# Minibinder designs against a DUF2845 domain-containing protein

The target is a DUF2845 domain-containing protein from Pseudomonadota, possibly a single domain of it.

Target sequence: MRVRTFLLAVALVCGAPYAHGETLRCGSVLIERGAMRAYVLAKCGEPTSRSEISEPVRARRANGTTYVIGTTTREVWHYERGYGKLPATLTFSEGVLKEIRFGN

Starting binder sequence: MSLEEIVREVIEEFGIKEEVEFEANDEYVKIRIGERTYTHEFGNGVKDLERFRELARMFLELIKEVESQ

Predicted complex (target, then binder):
Amino acid sequence: MRVRTFLLAVALVCGAPYAHGETLRCGSVLIERGAMRAYVLAKCGEPTSRSEISEPVRARRANGTTYVIGTTTREVWHYERGYGKLPATLTFSEGVLKEIRFGN
Amino acid sequence: MSLEEIVREVIEEFGIKEEVEFEANDEYVKIRIGERTYTHEFGNGVKDLERFRELARMFLELIKEVESQ
């Protein structure tokens, strides 16, 4: 009993792998954070659907008031990946992939 | 029932407290809350109202998450 319990504890320590960053396989290519939007599109194809979030970029005047000088965008792409695979959600900021999430 | 009516129902379902302006058709749904604009594009268009509602709910879940920070 004690010997088996000790061995199980050792096996538990050895069996705790951790994923690094999430990756998405598109054919022979692995997509990871930092990938450019255009590269992901070229390698993974069009997403099933996508959303865009736009916000103004503001600058400050000497008197402390602000004014709009441009916009920033974030994009969220959804990939339905077929039977037996979880959907993938990719989040881009300024055209750079920041997050990959699997599942709903 | 129109696509606009479906989106209005979903917005109410999510209980967004801010003033909301929106535009909906079979190519996109655009929602403005304050200074943020959210746009969801339906790749090949949407021909099924039930699917449209599902996508609208997913879209509102994203909006709610972003607004809650």
């Amino acid at each position: 009993m004690r010997v088996r319990t000790f061995l199980l504890a050792v096996a538990l320590v050895c069996g705790a792998p951790y994923a690094h960053g999430e990756t998405l396989r598109c054919g022979s290519v692995l997509i990871e954070r930092g990938a450019m939007r255009a590269y992901v599109l070229a390698k993974c194809g069009e997403p099933t659907s996508r959303s865009e979030i736009s916000e103004p970029v503001r600058a400050r005047r000497a008197n402390g008031t602000t004014y709009v000088i441009g916009t920033t965008t974030r994009e969220v792409w959804h990939y339905e990946r077929g039977y037996g695979k979880l959907p993938a959600t990719l989040t881009f900021s300024e055209g750079v992939l920041k997050e990959i999430r699997f599942g709903n | 029932m129109s696509l606009e009516e479906i989106v209005r129902e979903v917005i109410e379902e999510f209980g967004i407290k801010e003033e909301v302006e929106f535009e909906a058709n079979d190519e996109y749904v655009k929602i403005r809350i304050g200074e943020r604009t959210y746009t969801h594009e339906f790749g090949n268009g949407v021909k099924d109202l039930e699917r449209f509602r599902e996508l609208a709910r997913m879209f509102l879940e994203l909006i709610k998450e972003v607004e809650s920070q």

Every structure and effect on binding described here comes from computation, not experiment.

## Design 1

Mutating the binder's Tyr38 to Glu, Thr39 to Asp and Leu62 to His ranks far worse than the starting design, which remains the current lead. In the lead, Tyr38 on strand 3 packs against target Ile53, Thr39 makes a backbone hydrogen bond with target Glu52, and Leu62 on helix 2 rests on target Val76. The variant has no reliable pose. Polar replacements may suit these hydrophobic contacts poorly, though no single mutation can be blamed.

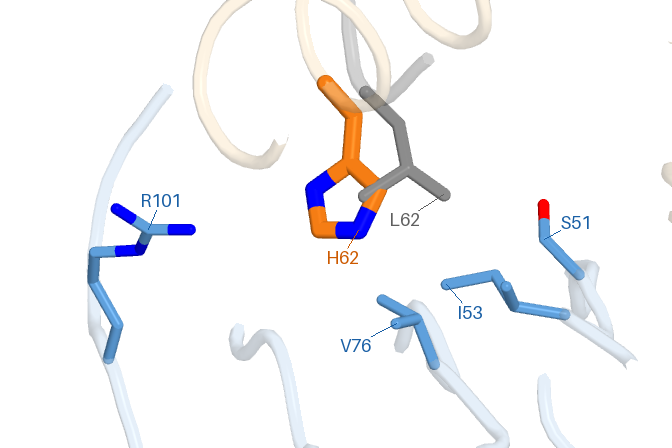
Leu62 to His, laid onto the lead's pose near target Ser51, Ile53, Val76 and Arg101, with the old side chain gray, the new one orange and target residues blue. Here and below, any dashes link polar atoms that lie close in one sampled model; the description keeps to bonds found in a majority of the models.

## Design 2

Glu41 to Thr, on strand 3, ranks about level with the lead and is not kept. Glu41 packs against target Arg50 and forms a salt bridge with it. Threonine loses both interactions but keeps the backbone hydrogen bond to Arg50, suggesting that the salt bridge adds little.

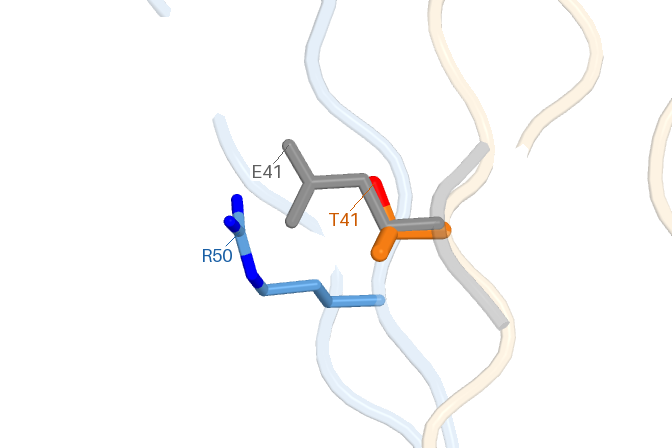
Glu41 to Thr beside target Arg50.

## Design 3

Arg36 to Tyr is predicted to weaken binding, so the lead stands. Arg36, on strand 3, packs against target Glu55 and forms a salt bridge with it, despite lying near the like-charged target Arg74. The variant cannot be placed with confidence. Losing the attraction to Glu55 may cost more than relief from Arg74 returns.

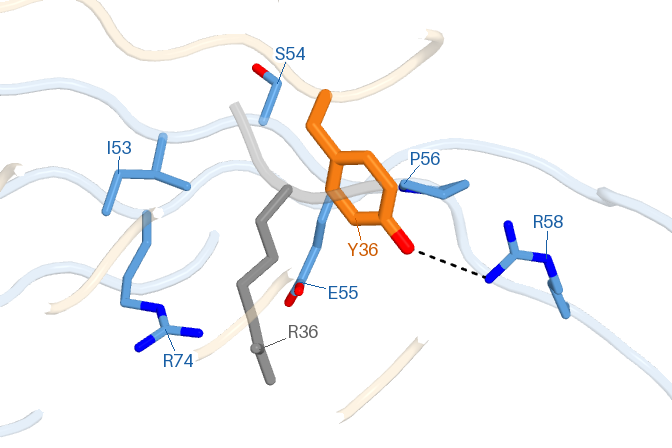
Arg36 to Tyr, with target Glu55, Arg58, Arg74 and nearby residues.

## Design 4

With Glu35 to Lys, the design ranks lower and is dropped. This loop glutamate lies against target Pro56 and pairs with target Arg58. The new pose is uncertain, but reversing the charge would plausibly turn that attraction into repulsion.

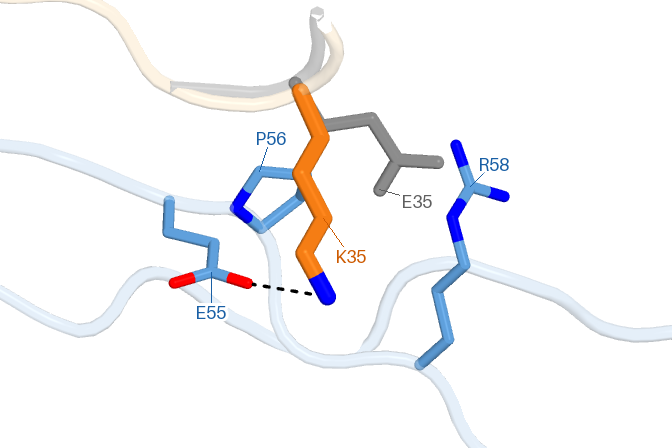
Glu35 to Lys near target Glu55, Pro56 and Arg58.

## Design 5

Met58 to Leu, Phe59 to Tyr and Leu62 to Phe together rank far lower, leaving the lead unchanged. All sit on helix 2, where Met58 grazes target His78, Phe59 packs against target Ser51 and Leu62 meets target Val76. No dependable pose emerges. Extra bulk at 59 and 62 could crowd the interface, but the effects cannot be separated.

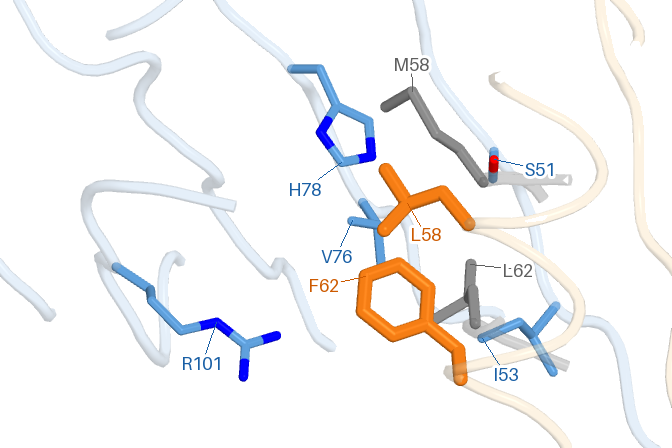
Leu62 to Phe and Met58 to Leu, laid onto the lead's pose, with target Ser51, Ile53, Val76, His78 and Arg101.

## Design 6

A design carrying Tyr38 to Lys, Thr39 to Phe and Phe59 to Pro is predicted to bind much more weakly and is discarded. Its placement is unresolved. It removes the rings that pack against target Ile53 and Ser51 and alters the residue paired with target Glu52. Proline, lacking a backbone amide hydrogen, may also distort helix 2.

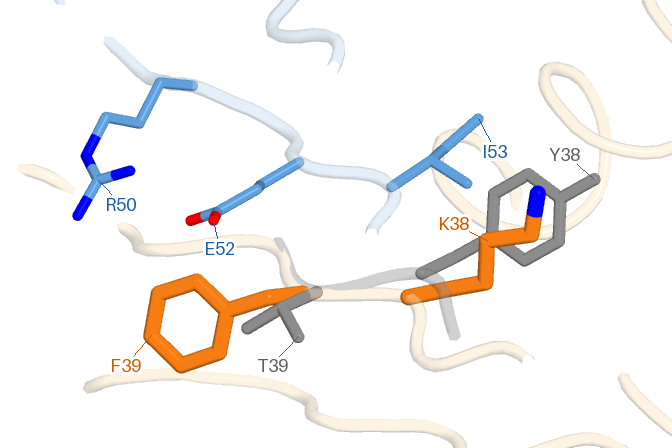
Thr39 to Phe and Tyr38 to Lys beside target Arg50, Glu52 and Ile53.

## Design 7

Leu62 to Lys alone ranks far worse, and leucine stays. The model cannot settle on a pose. Leucine offers target Val76 a compact nonpolar partner, whereas lysine would probably have to shed water from its charged tip to occupy that space.

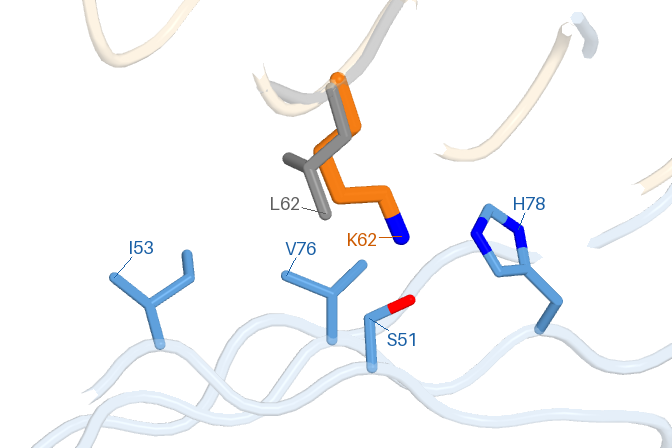
Leu62 to Lys, laid onto the lead's pose, with target Ser51, Ile53, Val76 and His78.

## Design 8

Arg36 to Leu ranks below the lead and is set aside. Leucine cannot reproduce the salt bridge to target Glu55, and the complex is not modelled reliably. With tyrosine also ranking lower, the positive charge appears to matter at this position.

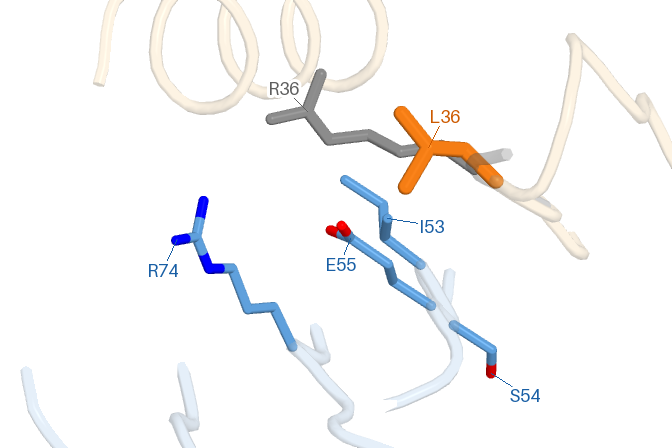
Arg36 to Leu near target Ile53, Ser54, Glu55 and Arg74.

## Design 9

Combining Glu35 to Gln, Tyr38 to Asn and Phe59 to Leu is predicted to weaken binding greatly, so none is kept. The mutations remove the charge facing target Arg58 and shrink the side chains packed against target Ile53 and Ser51. Any of these losses could contribute, and no trustworthy pose is available to distinguish them.

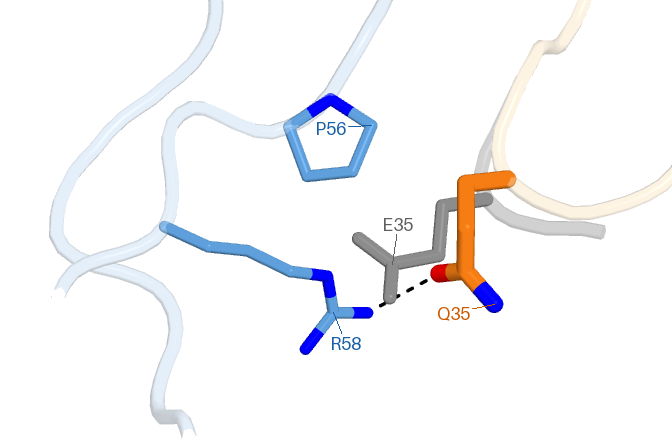
Glu35 to Gln beside target Pro56 and Arg58.

## Design 10

For Leu62 to Tyr, the ranking is much lower and the lead holds. The binder's position is again uncertain. A large ring with a polar hydroxyl may fit poorly against target Val76. Together with the lysine result, this suggests a site that prefers a moderately sized aliphatic side chain.

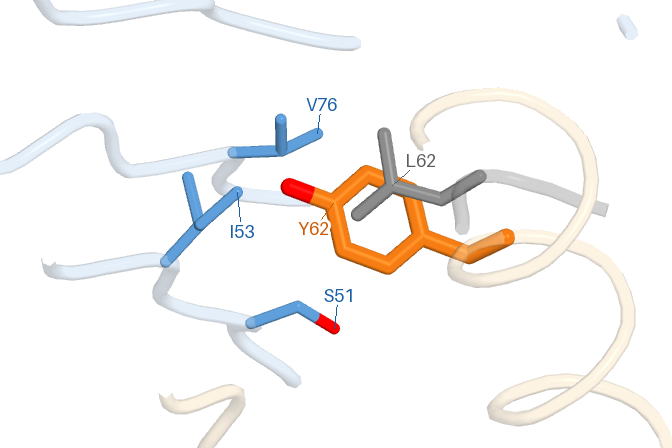
Leu62 to Tyr among target Ser51, Ile53 and Val76.

## Design 11

Phe59 to Trp is predicted to bind more weakly and is not adopted. Phenylalanine reaches from helix 2 to pack against target Ser51. The tryptophan variant yields no clear pose, perhaps because its larger ring system does not fit the same space.

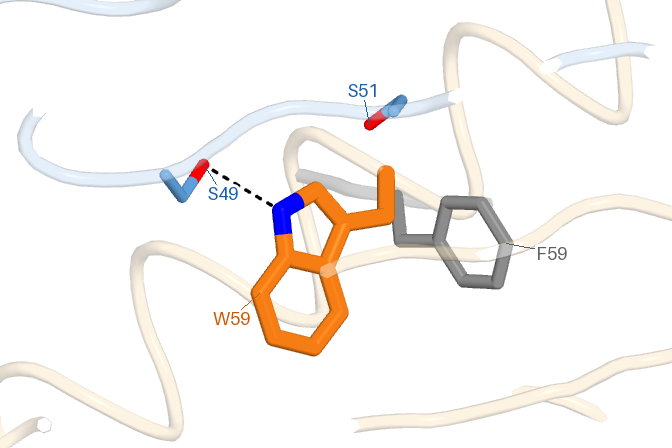
Phe59 to Trp near target Ser49 and Ser51.

## Design 12

Arg36 to Leu, Tyr38 to Val and Thr39 to Val rank far worse as a set, and the lead is retained. Valine generally suits strands, but it offers target Ile53 less surface than tyrosine, and leucine forfeits the salt bridge to target Glu55. The pose is unreliable. Since Arg36 to Leu alone costs less, one or both valines probably add to the loss.

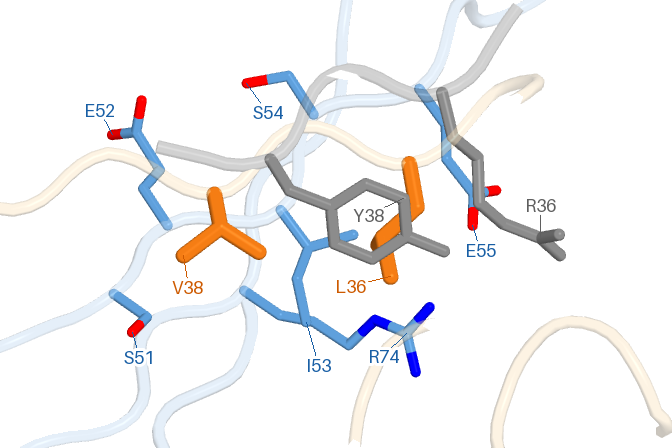
Arg36 to Leu and Tyr38 to Val, laid onto the lead's pose, with target Ile53, Glu55, Arg74 and nearby residues.

## Design 13

His40 to Asp is predicted to weaken binding sharply and goes no further. The histidine, on strand 3, hydrogen bonds to target Ser51. Aspartate could also bond to a serine, yet no convincing pose results. Its negative charge may be costly to enclose between the two proteins.

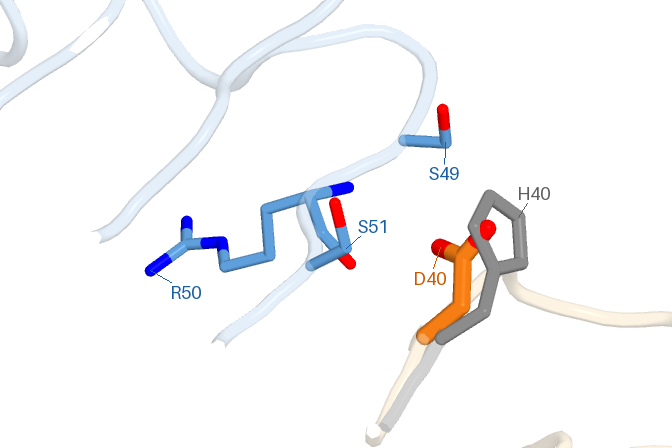
His40 to Asp beside target Ser49, Arg50 and Ser51.

## Design 14

Glu65 to Phe ranks lower, so glutamate remains. This helix 2 residue only brushes target Arg101, and the variant's placement is doubtful. Such slight contact explains little, although an acid near the arginine may provide some attraction that phenylalanine lacks.

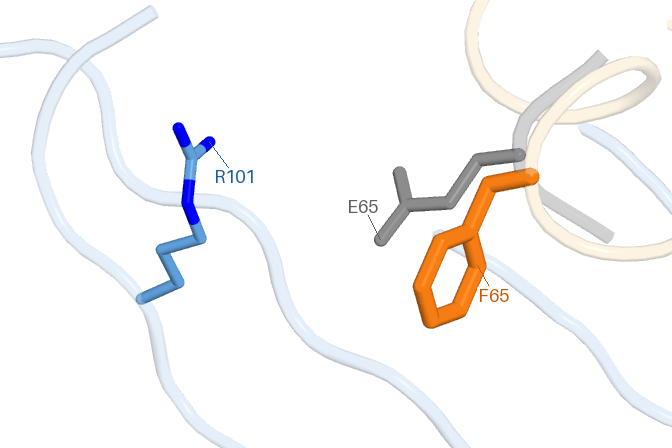
Glu65 to Phe near target Arg101.

## Design 15

Together, Glu35 to Lys, Tyr38 to Arg and Glu65 to Ser rank far below the lead and are dropped. They remove acids near target Arg58 and Arg101 and put a charge by target Ile53, and the pose is undetermined. The loss exceeds that of Glu35 to Lys alone, so at least one other mutation likely contributes.

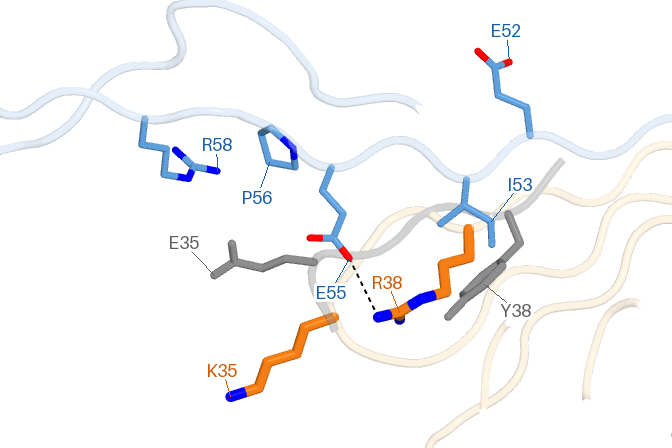
Glu35 to Lys and Tyr38 to Arg, with target Ile53, Pro56, Arg58 and nearby residues.

## Design 16

Glu41 to Tyr is predicted to bind much more tightly and becomes the current lead. The salt bridge to target Arg50 disappears, but tyrosine keeps the backbone hydrogen bond and packs against both Arg50 and target Glu52. Binder His40 also gains a hydrogen bond to the Arg50 backbone. The broad ring may cover these long side chains and steady the strand pairing in a way that neither glutamate nor threonine does.

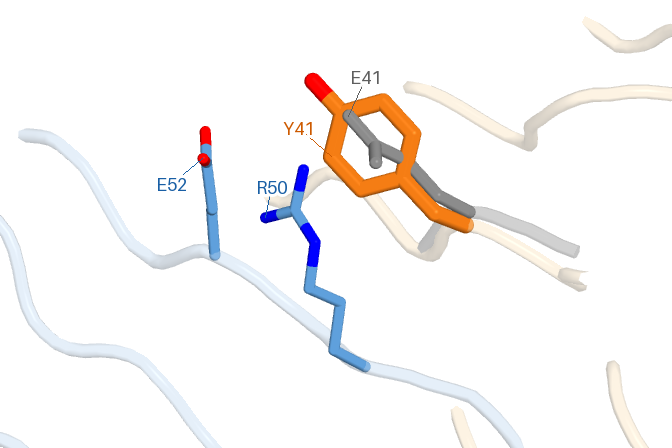
Glu41 to Tyr beside target Arg50 and Glu52.

## Design 17

Adding Tyr38 to Arg, His40 to Asn and Leu62 to Val ranks far worse, so design 16 remains the lead. No pose is well supported. The mutations disturb the packing on target Ile53 and Val76 and replace the histidine bonded to target Ser51 and the Arg50 backbone. Their individual costs are unknown.

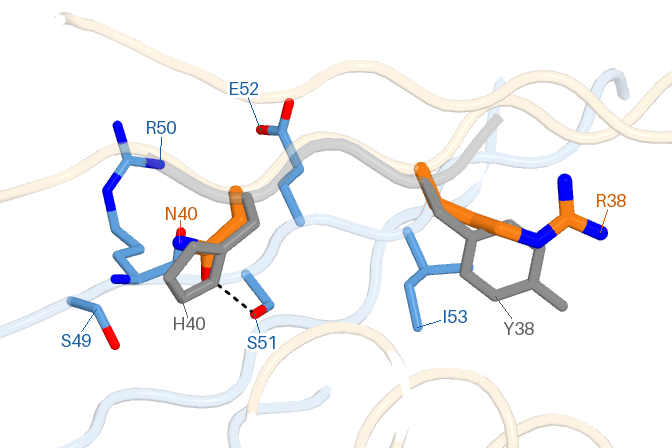
His40 to Asn and Tyr38 to Arg along target Ser49 to Ile53.

## Design 18

His40 to Thr, Gly43 to Ala and Met58 to Ile are jointly predicted to strengthen binding, and all carry forward into the new lead. Thr40 loses histidine's bond to the target Arg50 backbone but keeps a hydrogen bond to target Ser51 and now packs against it. In the loop after strand 3, Gly43 scarcely reaches target Thr48, whereas Ala43 packs against it and forms a backbone hydrogen bond.

Ile58 packs against target His78, where methionine has no persistent contact, and binder Glu65 gains a salt bridge to target Arg101. Longer backbone pairing and closer helix packing could both help, but the gain belongs to the set.

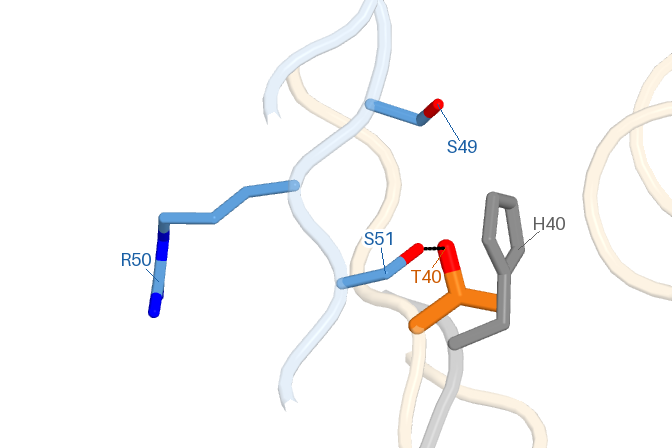
His40 to Thr beside target Ser49, Arg50 and Ser51.

## Design 19

Thr37 to Ser, Tyr41 to Thr and Glu61 to Arg leave the ranking essentially unchanged and are not kept. On strand 3, Ser37 preserves the backbone hydrogen bond to target Ser54. Thr41 keeps its backbone bond to target Arg50 but loses the packing. On helix 2, Glu61 lightly touches target Asn104, while Arg61 finds no lasting partner. Binder Phe42 newly packs against target Ser49, which may offset losing the tyrosine, or the ring may matter less in this lead.

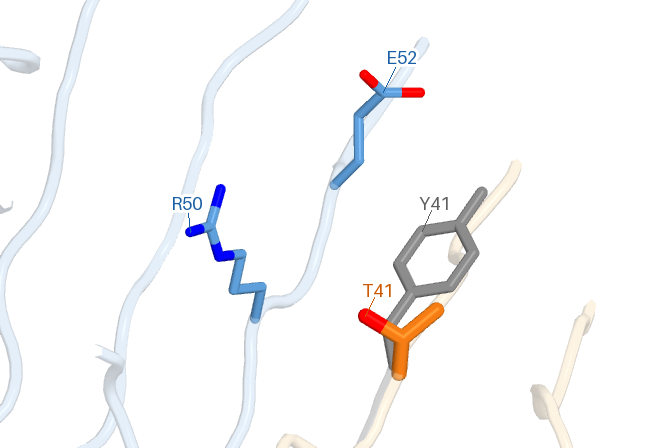
Tyr41 to Thr near target Arg50 and Glu52.

## What the predictions favor

Design 18 is the best overall. It carries His40 to Thr, Glu41 to Tyr, Gly43 to Ala and Met58 to Ile, ranks far higher than the starting design, and has a confidently modelled interface.

Final binder sequence: MSLEEIVREVIEEFGIKEEVEFEANDEYVKIRIGERTYTTYFANGVKDLERFRELARIFLELIKEVESQ

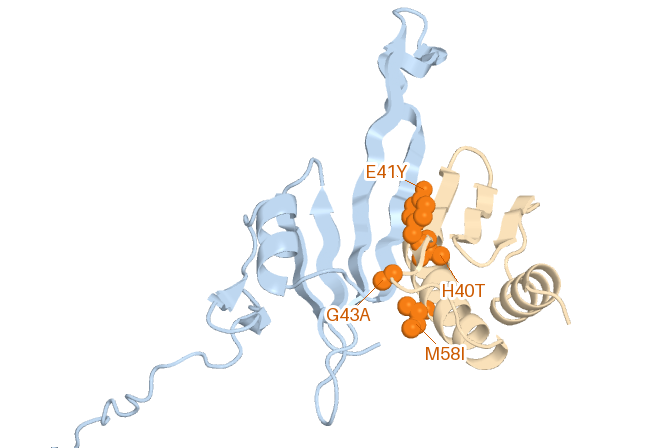
The final complex, with the target pale blue, the binder pale orange and side chains that differ from the start as orange spheres.

The predictions favor a binder that pairs with the target's strand, with backbone hydrogen bonds from binder positions 37, 39, 41 and 43 to target Ser54, Glu52, Arg50 and Thr48. Tyrosine at 41 gives the largest gain, although threonine is tolerated alongside other mutations. A neutral hydrogen-bonding residue at 40 suits target Ser51. Tyr38 covers target Ile53, and every design replacing it ranks far lower, though it is never changed alone.

On helix 2, the favored side chains are nonpolar and closely sized: Leu62 against target Ile53 and Val76, and Phe59 against target Ser51. Ile58 against target His78, like Thr40 and Ala43, is supported only as part of a group. Complementary charges complete the interface, with binder Glu35, Arg36, Arg51 and Glu65 meeting target Arg58, Glu55, Glu80 and Arg101 respectively, though Arg51 is untested.

The predictions disfavor lysine or tyrosine at 62, tryptophan at 59, aspartate at 40, charge reversal at 35, and replacing the charge at 36 or 65 with a hydrophobic side chain.